# Fitting a helical minibinder to a DUF4468 domain-containing protein

How does a small protein grip a surface that is both greasy and charged? Our site, on a DUF4468 domain-containing protein, sets a loop of aromatic and aliphatic side chains beside a helix bearing tryptophan and arginines. A binder has to accommodate both, along with the polar backbone around them.

Here is the target: MKKIILLFALFPLLMFSQESSGKLTYKNVIKVDSLKKSSQLYMLSRSWFAEKYNSAKDVIQFEDKEEGKIIARGSFNYNSNVFVYSNATKGHITYTLTIIVKDGRYKYEASNFTHQGNPENIVGDVSFGLITSDEECPYNISAKGWRNRVWRDLKEQIDGYINPIIISLNKYIASAVVKEEEKW

And here is our 91-residue starting binder: SLIPELEALIEDLDQRLERVFEEREAKKAARRARRAAAGEGDDADDENDGADVATMSPEERRVFRALGQEFDGLLLEQGIVKRRLAEAQAQ

This is the structural model for those sequences.
Amino acid sequence: MKKIILLFALFPLLMFSQESSGKLTYKNVIKVDSLKKSSQLYMLSRSWFAEKYNSAKDVIQFEDKEEGKIIARGSFNYNSNVFVYSNATKGHITYTLTIIVKDGRYKYEASNFTHQGNPENIVGDVSFGLITSDEECPYNISAKGWRNRVWRDLKEQIDGYINPIIISLNKYIASAVVKEEEKW
Amino acid sequence: SLIPELEALIEDLDQRLERVFEEREAKKAARRARRAAAGEGDDADDENDGADVATMSPEERRVFRALGQEFDGLLLEQGIVKRRLAEAQAQ
Repeated sequence: MKKIILLFALFPLLMFSQESSGKLTYKNVIKVDSLKKSSQLYMLSRSWFAEKYNSAKDVIQFEDKEEGKIIARGSFNYNSNVFVYSNATKGHITYTLTIIVKDGRYKYEASNFTHQGNPENIVGDVSFGLITSDEECPYNISAKGWRNRVWRDLKEQIDGYINPIIISLNKYIASAVVKEEEKW
Repeated sequence: SLIPELEALIEDLDQRLERVFEEREAKKAARRARRAAAGEGDDADDENDGADVATMSPEERRVFRALGQEFDGLLLEQGIVKRRLAEAQAQ
């Protein structure tokens, strides 16, 4: 009986196919005028939070002016168009936005996108948890069409949500540099 | 034998969920094609155009609502079975 050899040969493939590629992350380093100090970039980043988010103190989880670091947590509602007239995947996505400043540059990183269903749904909730860079949903290890379709939609809505926020940050800092040069 | 029976029921519910999803996708695709042929909708490749409730007839809304309610009902049932399985495994 040679079935044991077949099972042994399949084991490594299953391990590789089930391994997650890592959490979904949006990050970049933006160079600005080399004469701008980290303290100036820190103040601009802090000011941006106050303008972008209605309550900057509620979203900022940690800040360290000496290290030039701000860690914030944001969230937005998830309403899937995949399931018209279904509430099963409705909920919210939370994320972490980190800004690190240094002389002449800043780094942003948006990550830890996590989908949670709404616990108040009468019909139950479906939480996808941490969103990874995988093209297919690694959660619940099956080729289930509906889970992979929602996974793609989750990533699309994250992309559509976070990119405008990043653009807003970059424009705010660039615009403030110009205005500071005009101030006397 | 309780645990294998609960696991089999979860698998059956997964298969039923997938069939409801496939039926919804087929109806969305058919509707998208009809709208495109009638010169409606922005893009024939827009997967969501076939599911825009504002453009549905009352009969179409009733069909999609029934499919959505069936999907949610199966998920609720599966959640209950999964909870029972977790309890049995903790024994």

All structures and binding outcomes here come from computation, not measurement. Each variant makes one replacement in the parent, our best design so far.

## F21E

With F21E, in the binder's first helix, predicted association deteriorates sharply. The phenylalanine lies against target F83, G145, W146 and R149. Glutamate gains a salt bridge to R149 but puts a charge beside aromatic rings, which probably costs more than the bridge repays. We keep phenylalanine.

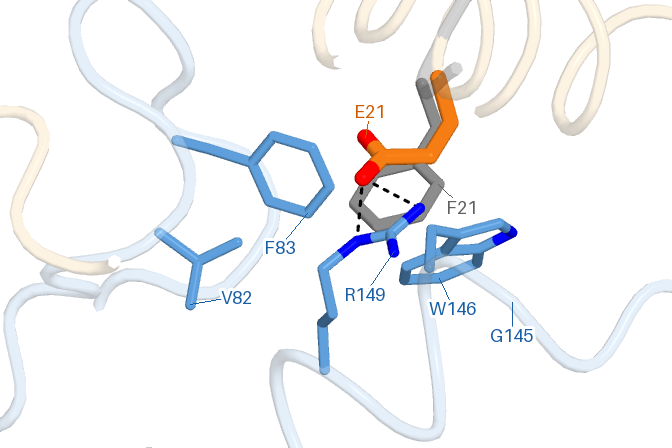
F21E, with the old side chain gray, the new one orange, and target V82, F83, G145, W146 and R149 blue. Throughout, dashed lines are the polar contacts of just the one model drawn; the text counts only contacts that most of the models share.

## R24K

The computed outcome for R24K, against the parent, is a gain. Both side chains reach from the first helix to target F83, but the hydrogen bond moves from the target backbone at V84 to V82. Binder V20 now meets target F83, and binder F21 meets target V82, suggesting a snugger fit around the loop. This becomes the parent.

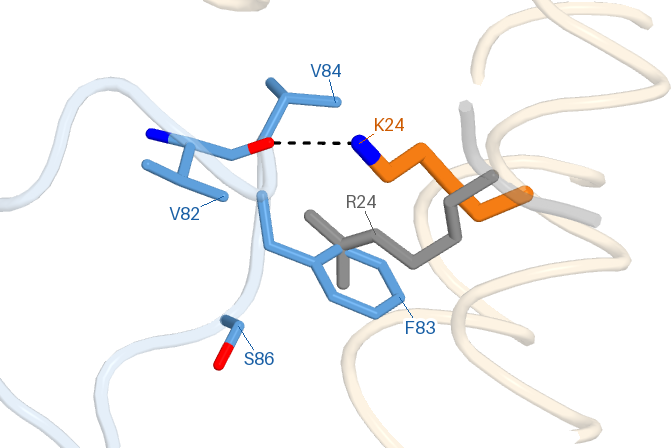
R24K beside target V82, F83, V84 and S86.

## V53A

Modelled binding under V53A is preserved. This second-helix valine rests against target V84, whereas alanine only grazes V84 and Y85. That hydrophobic contact appears dispensable, and the parent stays.

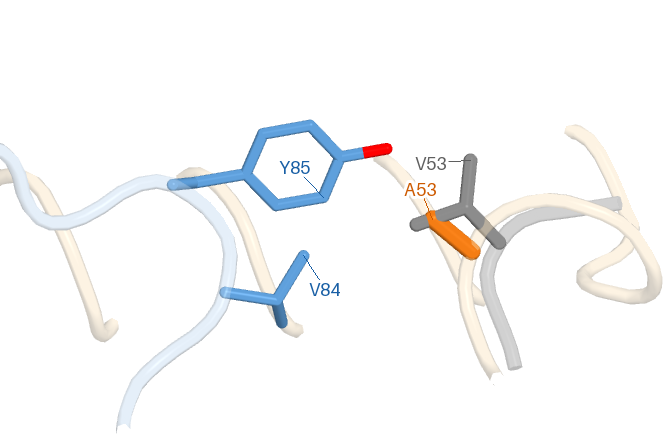
V53A with target V84 and Y85.

## D49F

After D49F, predicted binding moves downward. In the second helix, D49 nestles against target V82, F83 and V84 and hydrogen-bonds to the backbone at N81 and V84. Phenylalanine retains only packing against V84. Even a greasy loop has polar backbone groups, which likely suit aspartate better, so we keep it.

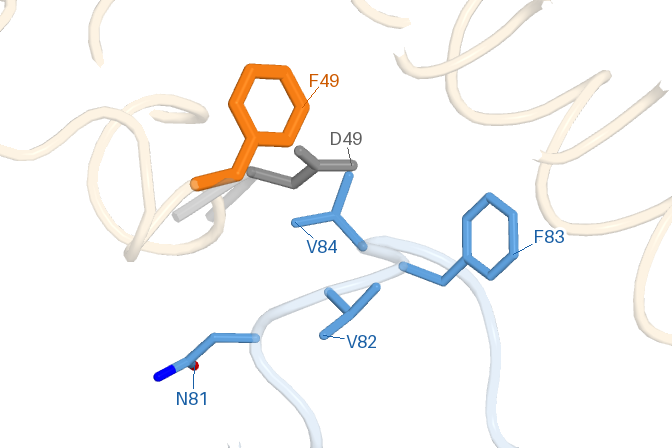
D49F along target N81 through V84.

## D72Q

Introduced into the third helix, D72Q impairs computed binding. Glutamine keeps aspartate's hydrogen bonds to target S86 and the N87 backbone, but loses both packing and a backbone hydrogen bond at A88. The longer amide may fit this spot less comfortably, though the contacts leave the cause uncertain. Aspartate stays.

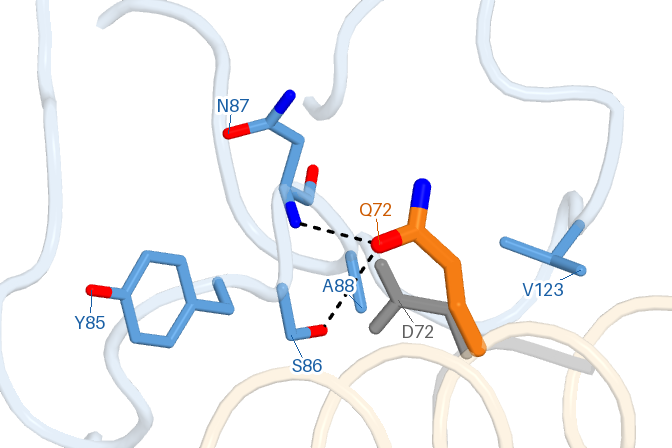
D72Q near target S86, N87 and A88.

## G68A

With G68A, predicted association improves. Glycine in the third helix hardly reaches the target loop, while alanine's methyl group meets F83, Y85 and S86 there. Binder R61 also picks up target Y85. Filling a small gap plausibly helps, as may alanine's preference for helices. The parent now carries R24K+G68A.

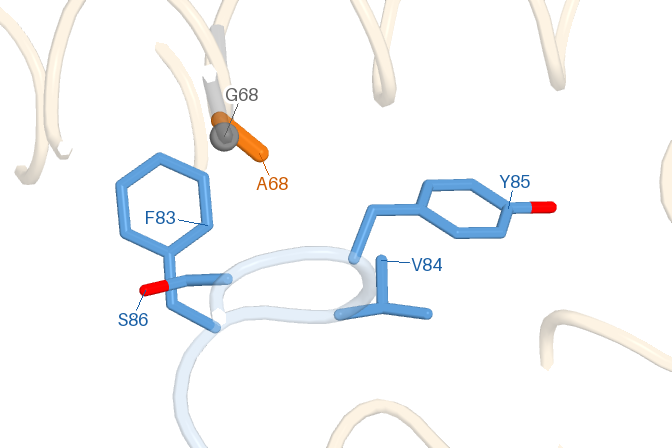
G68A facing target F83 through S86.

## N48R

The modelled outcome for N48R is a loss. This binder loop position trades contact with target N81 for a salt bridge to target E156. Meanwhile, neighboring binder E47 loses its bridge to target R152, so the new charge pair may come at the expense of the loop's fit. We retain asparagine.

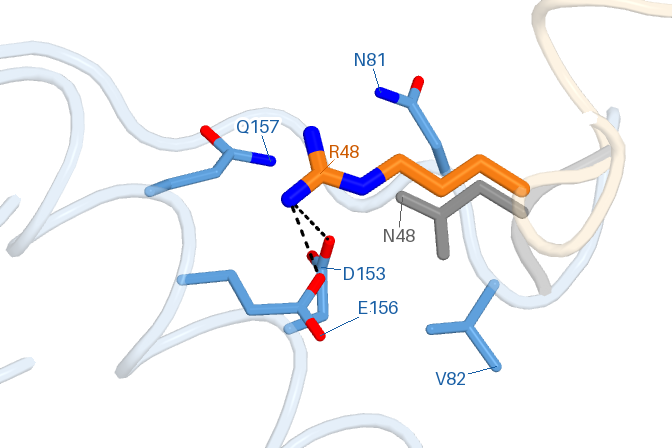
N48R with target N81, D153 and E156.

## Q78S

Under Q78S, binding is predicted to hold. Glutamine and serine both hydrogen-bond from the third helix to target S142, so the shorter polar group seems sufficient. The parent is unchanged.

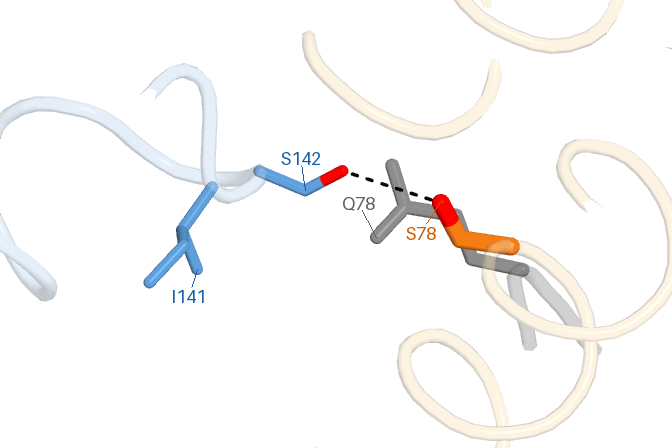
Q78S beside target I141 and S142.

## K24R

Computed binding after K24R moves downward. Restoring arginine keeps contact with target F83 but gives up the hydrogen bond to the V82 backbone. Binder V20 and F21 lose target F83 and V82, respectively, and binder E25 loses its salt bridge to target R149. This supports our earlier reading of lysine, which stays.

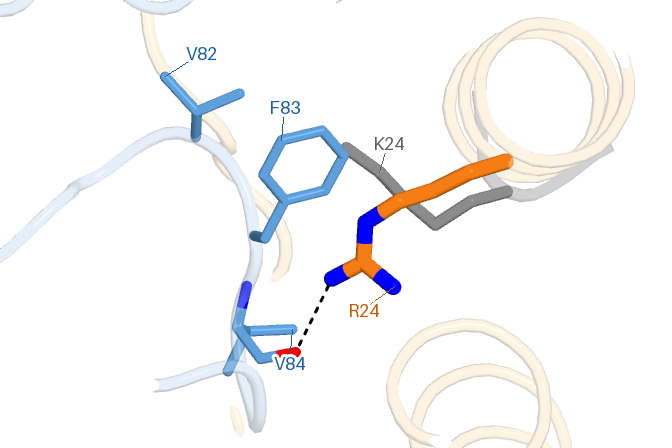
K24R against target V82, F83 and V84.

## L17A

Placed in the first helix, L17A has essentially no effect on predicted binding. Leucine only brushes target S142 and A143, and alanine makes no consistent contact, so there is apparently little to lose. We continue with leucine.

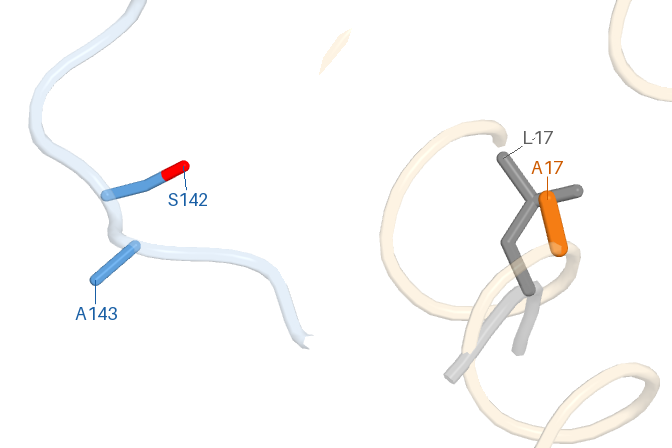
L17A near target S142 and A143.

## E47I

With E47I, modelled association seems to hold. From the binder's loop, glutamate forms salt bridges with target R149 and R152, but sits near the negative E156. Isoleucine instead lies against those residues and target D153. Added packing and relief from repulsion may offset the missing bridges. The parent keeps glutamate.

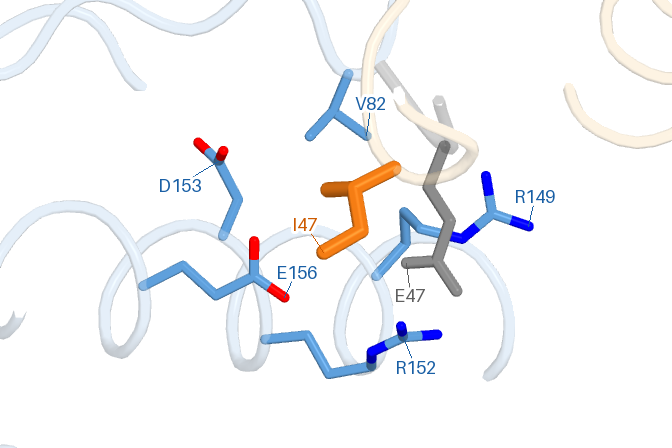
E47I with target R149, R152, D153 and E156.

## E47D

For E47D, the predicted outcome is a loss. Aspartate keeps the charge but is a methylene shorter, and it scarcely reaches target R149 and R152. Taken with isoleucine, this suggests that engaging the target helix matters more here than charge alone. Glutamate remains.

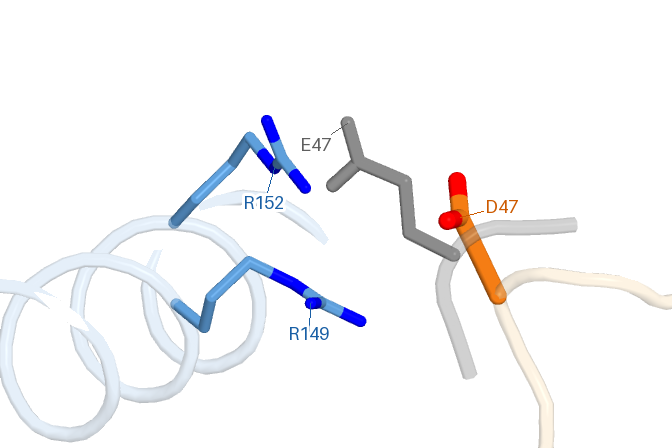
E47D beside target R149 and R152.

## K24W

Computed binding under K24W is impaired. Tryptophan spreads across target F83, V84 and S86, but lacks lysine's hydrogen bond to the V82 backbone. Binder V20, F21 and E25 lose the same contacts as with arginine. Both bulkier side chains seem to disturb their neighbors, and we keep lysine.

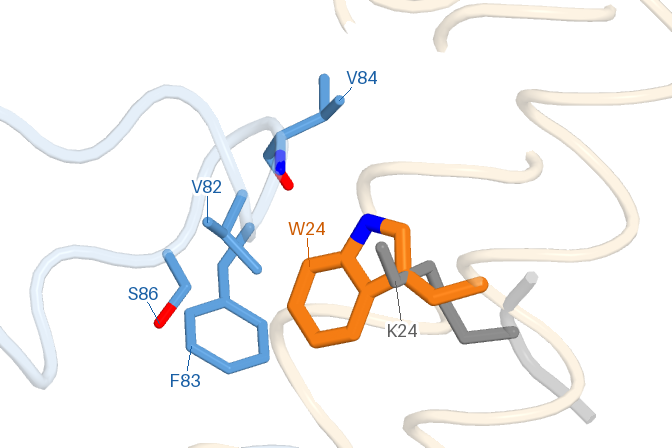
K24W with target V82, F83, V84 and S86.

## D14A

After D14A, predicted binding moves steeply downward. This first-helix aspartate touches target S142 and hydrogen-bonds to the A143 backbone. With alanine the binder shifts: position 14 now meets target F83 and W146, and binder E18 loses its hydrogen bond to target G145. Aspartate probably helps set the helix's position, and it stays.

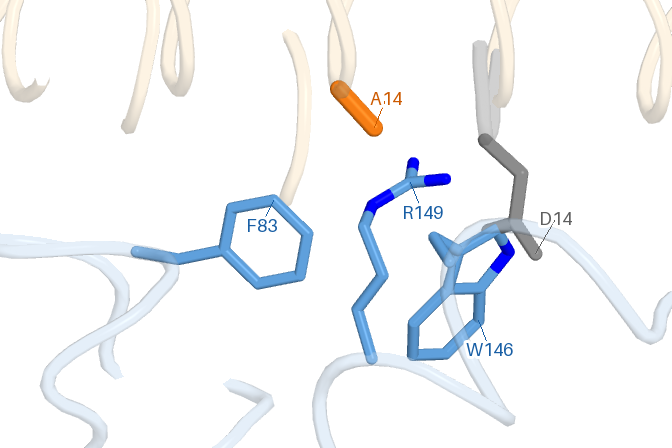
D14A, with the old binder laid onto the new pose, near target F83, W146 and R149.

## D72M

Introducing D72M leaves modelled binding about the same. Methionine retains contact with target S86 and V123 but drops the hydrogen bonds to S86 and N87. Glutamine keeps those bonds and fares worse, albeit in an earlier parent, so hydrogen bonding alone cannot explain this position. Perhaps nonpolar contact with target V123 compensates. We stay with aspartate.

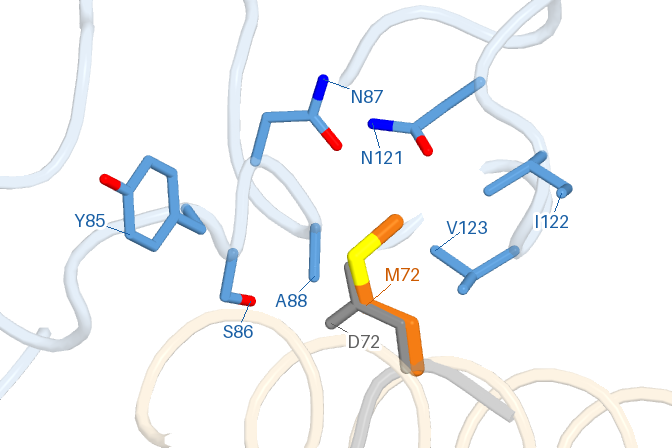
D72M among target S86, N87 and V123.

## E18Y

With E18Y, predicted association deteriorates. Glutamate in the first helix touches target A143 and hydrogen-bonds to the backbone of K144 and G145, whereas tyrosine only skims G145. The start of a helix typically exposes backbone NH groups, which likely favors a carboxylate here. We keep glutamate.

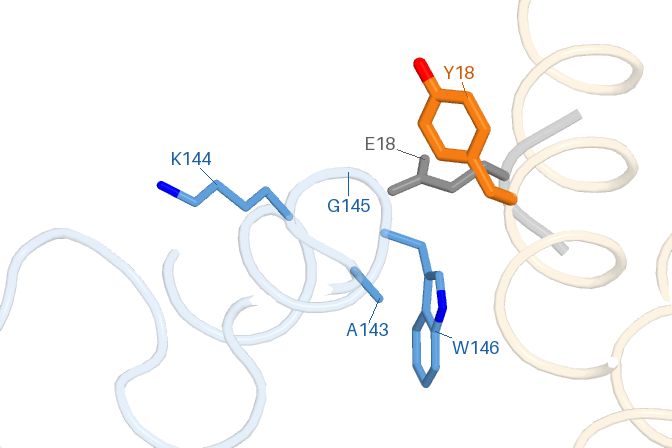
E18Y facing target A143 through W146.

## L75K

The computed outcome for L75K is a large loss. Leucine in the third helix sits against target V123 and W146. Lysine touches target A88, V126 and W146, bringing its positive charge close to R147. Both repulsion and the cost of placing charge in nonpolar surroundings may contribute. Leucine stays.

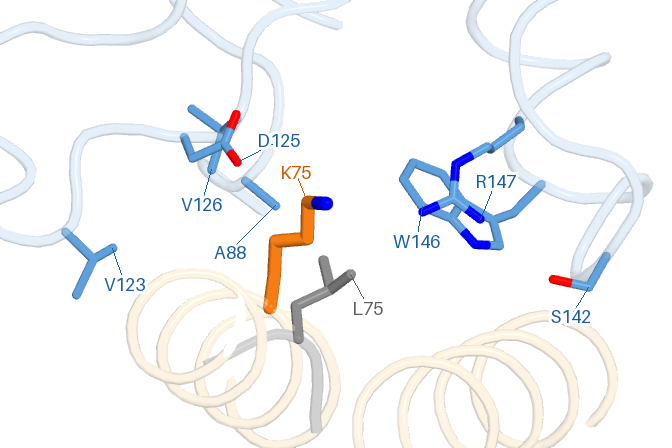
L75K among target A88, V123, V126, W146 and R147.

## The design with R24K+G68A

Our best design carries R24K+G68A. It is predicted to bind better than the starting binder, and its interface is modelled with confidence.

Its sequence is: SLIPELEALIEDLDQRLERVFEEKEAKKAARRARRAAAGEGDDADDENDGADVATMSPEERRVFRALAQEFDGLLLEQGIVKRRLAEAQAQ

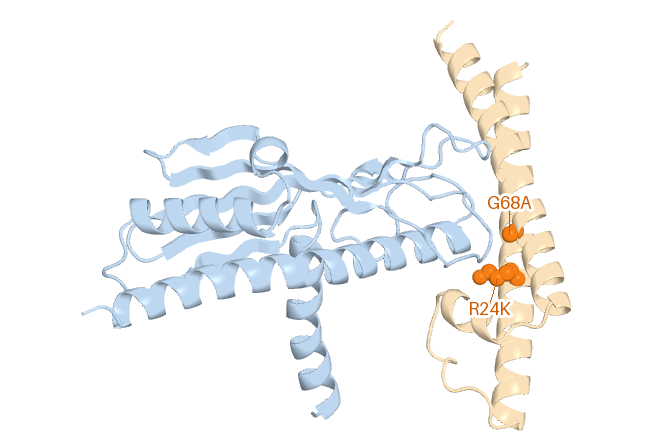
The final complex, with the target pale blue, the binder pale orange and the R24K+G68A side chains as orange spheres.

So what does this target want? Around its F83 and W146, the predictions favor nonpolar binder side chains: an aromatic ring at 21, leucine at 75 and alanine over glycine at 68. At binder position 24 they prefer lysine, which reaches the loop backbone, to arginine or tryptophan.

They also favor acidic binder residues that hydrogen-bond to the target backbone, namely D14, E18 and D49. Binder position 47 accepts glutamate or isoleucine, both of which engage the target helix, while 72 accepts aspartate or methionine more readily than glutamine. Positions 17, 53 and 78 tolerate smaller side chains.

The predictions argue against putting charge at binder 21 or 75, trading those backbone partners for alanine or aromatic rings, shortening 47 to aspartate, or placing arginine at 48. At this site, a new salt bridge has to be weighed against the contacts it displaces.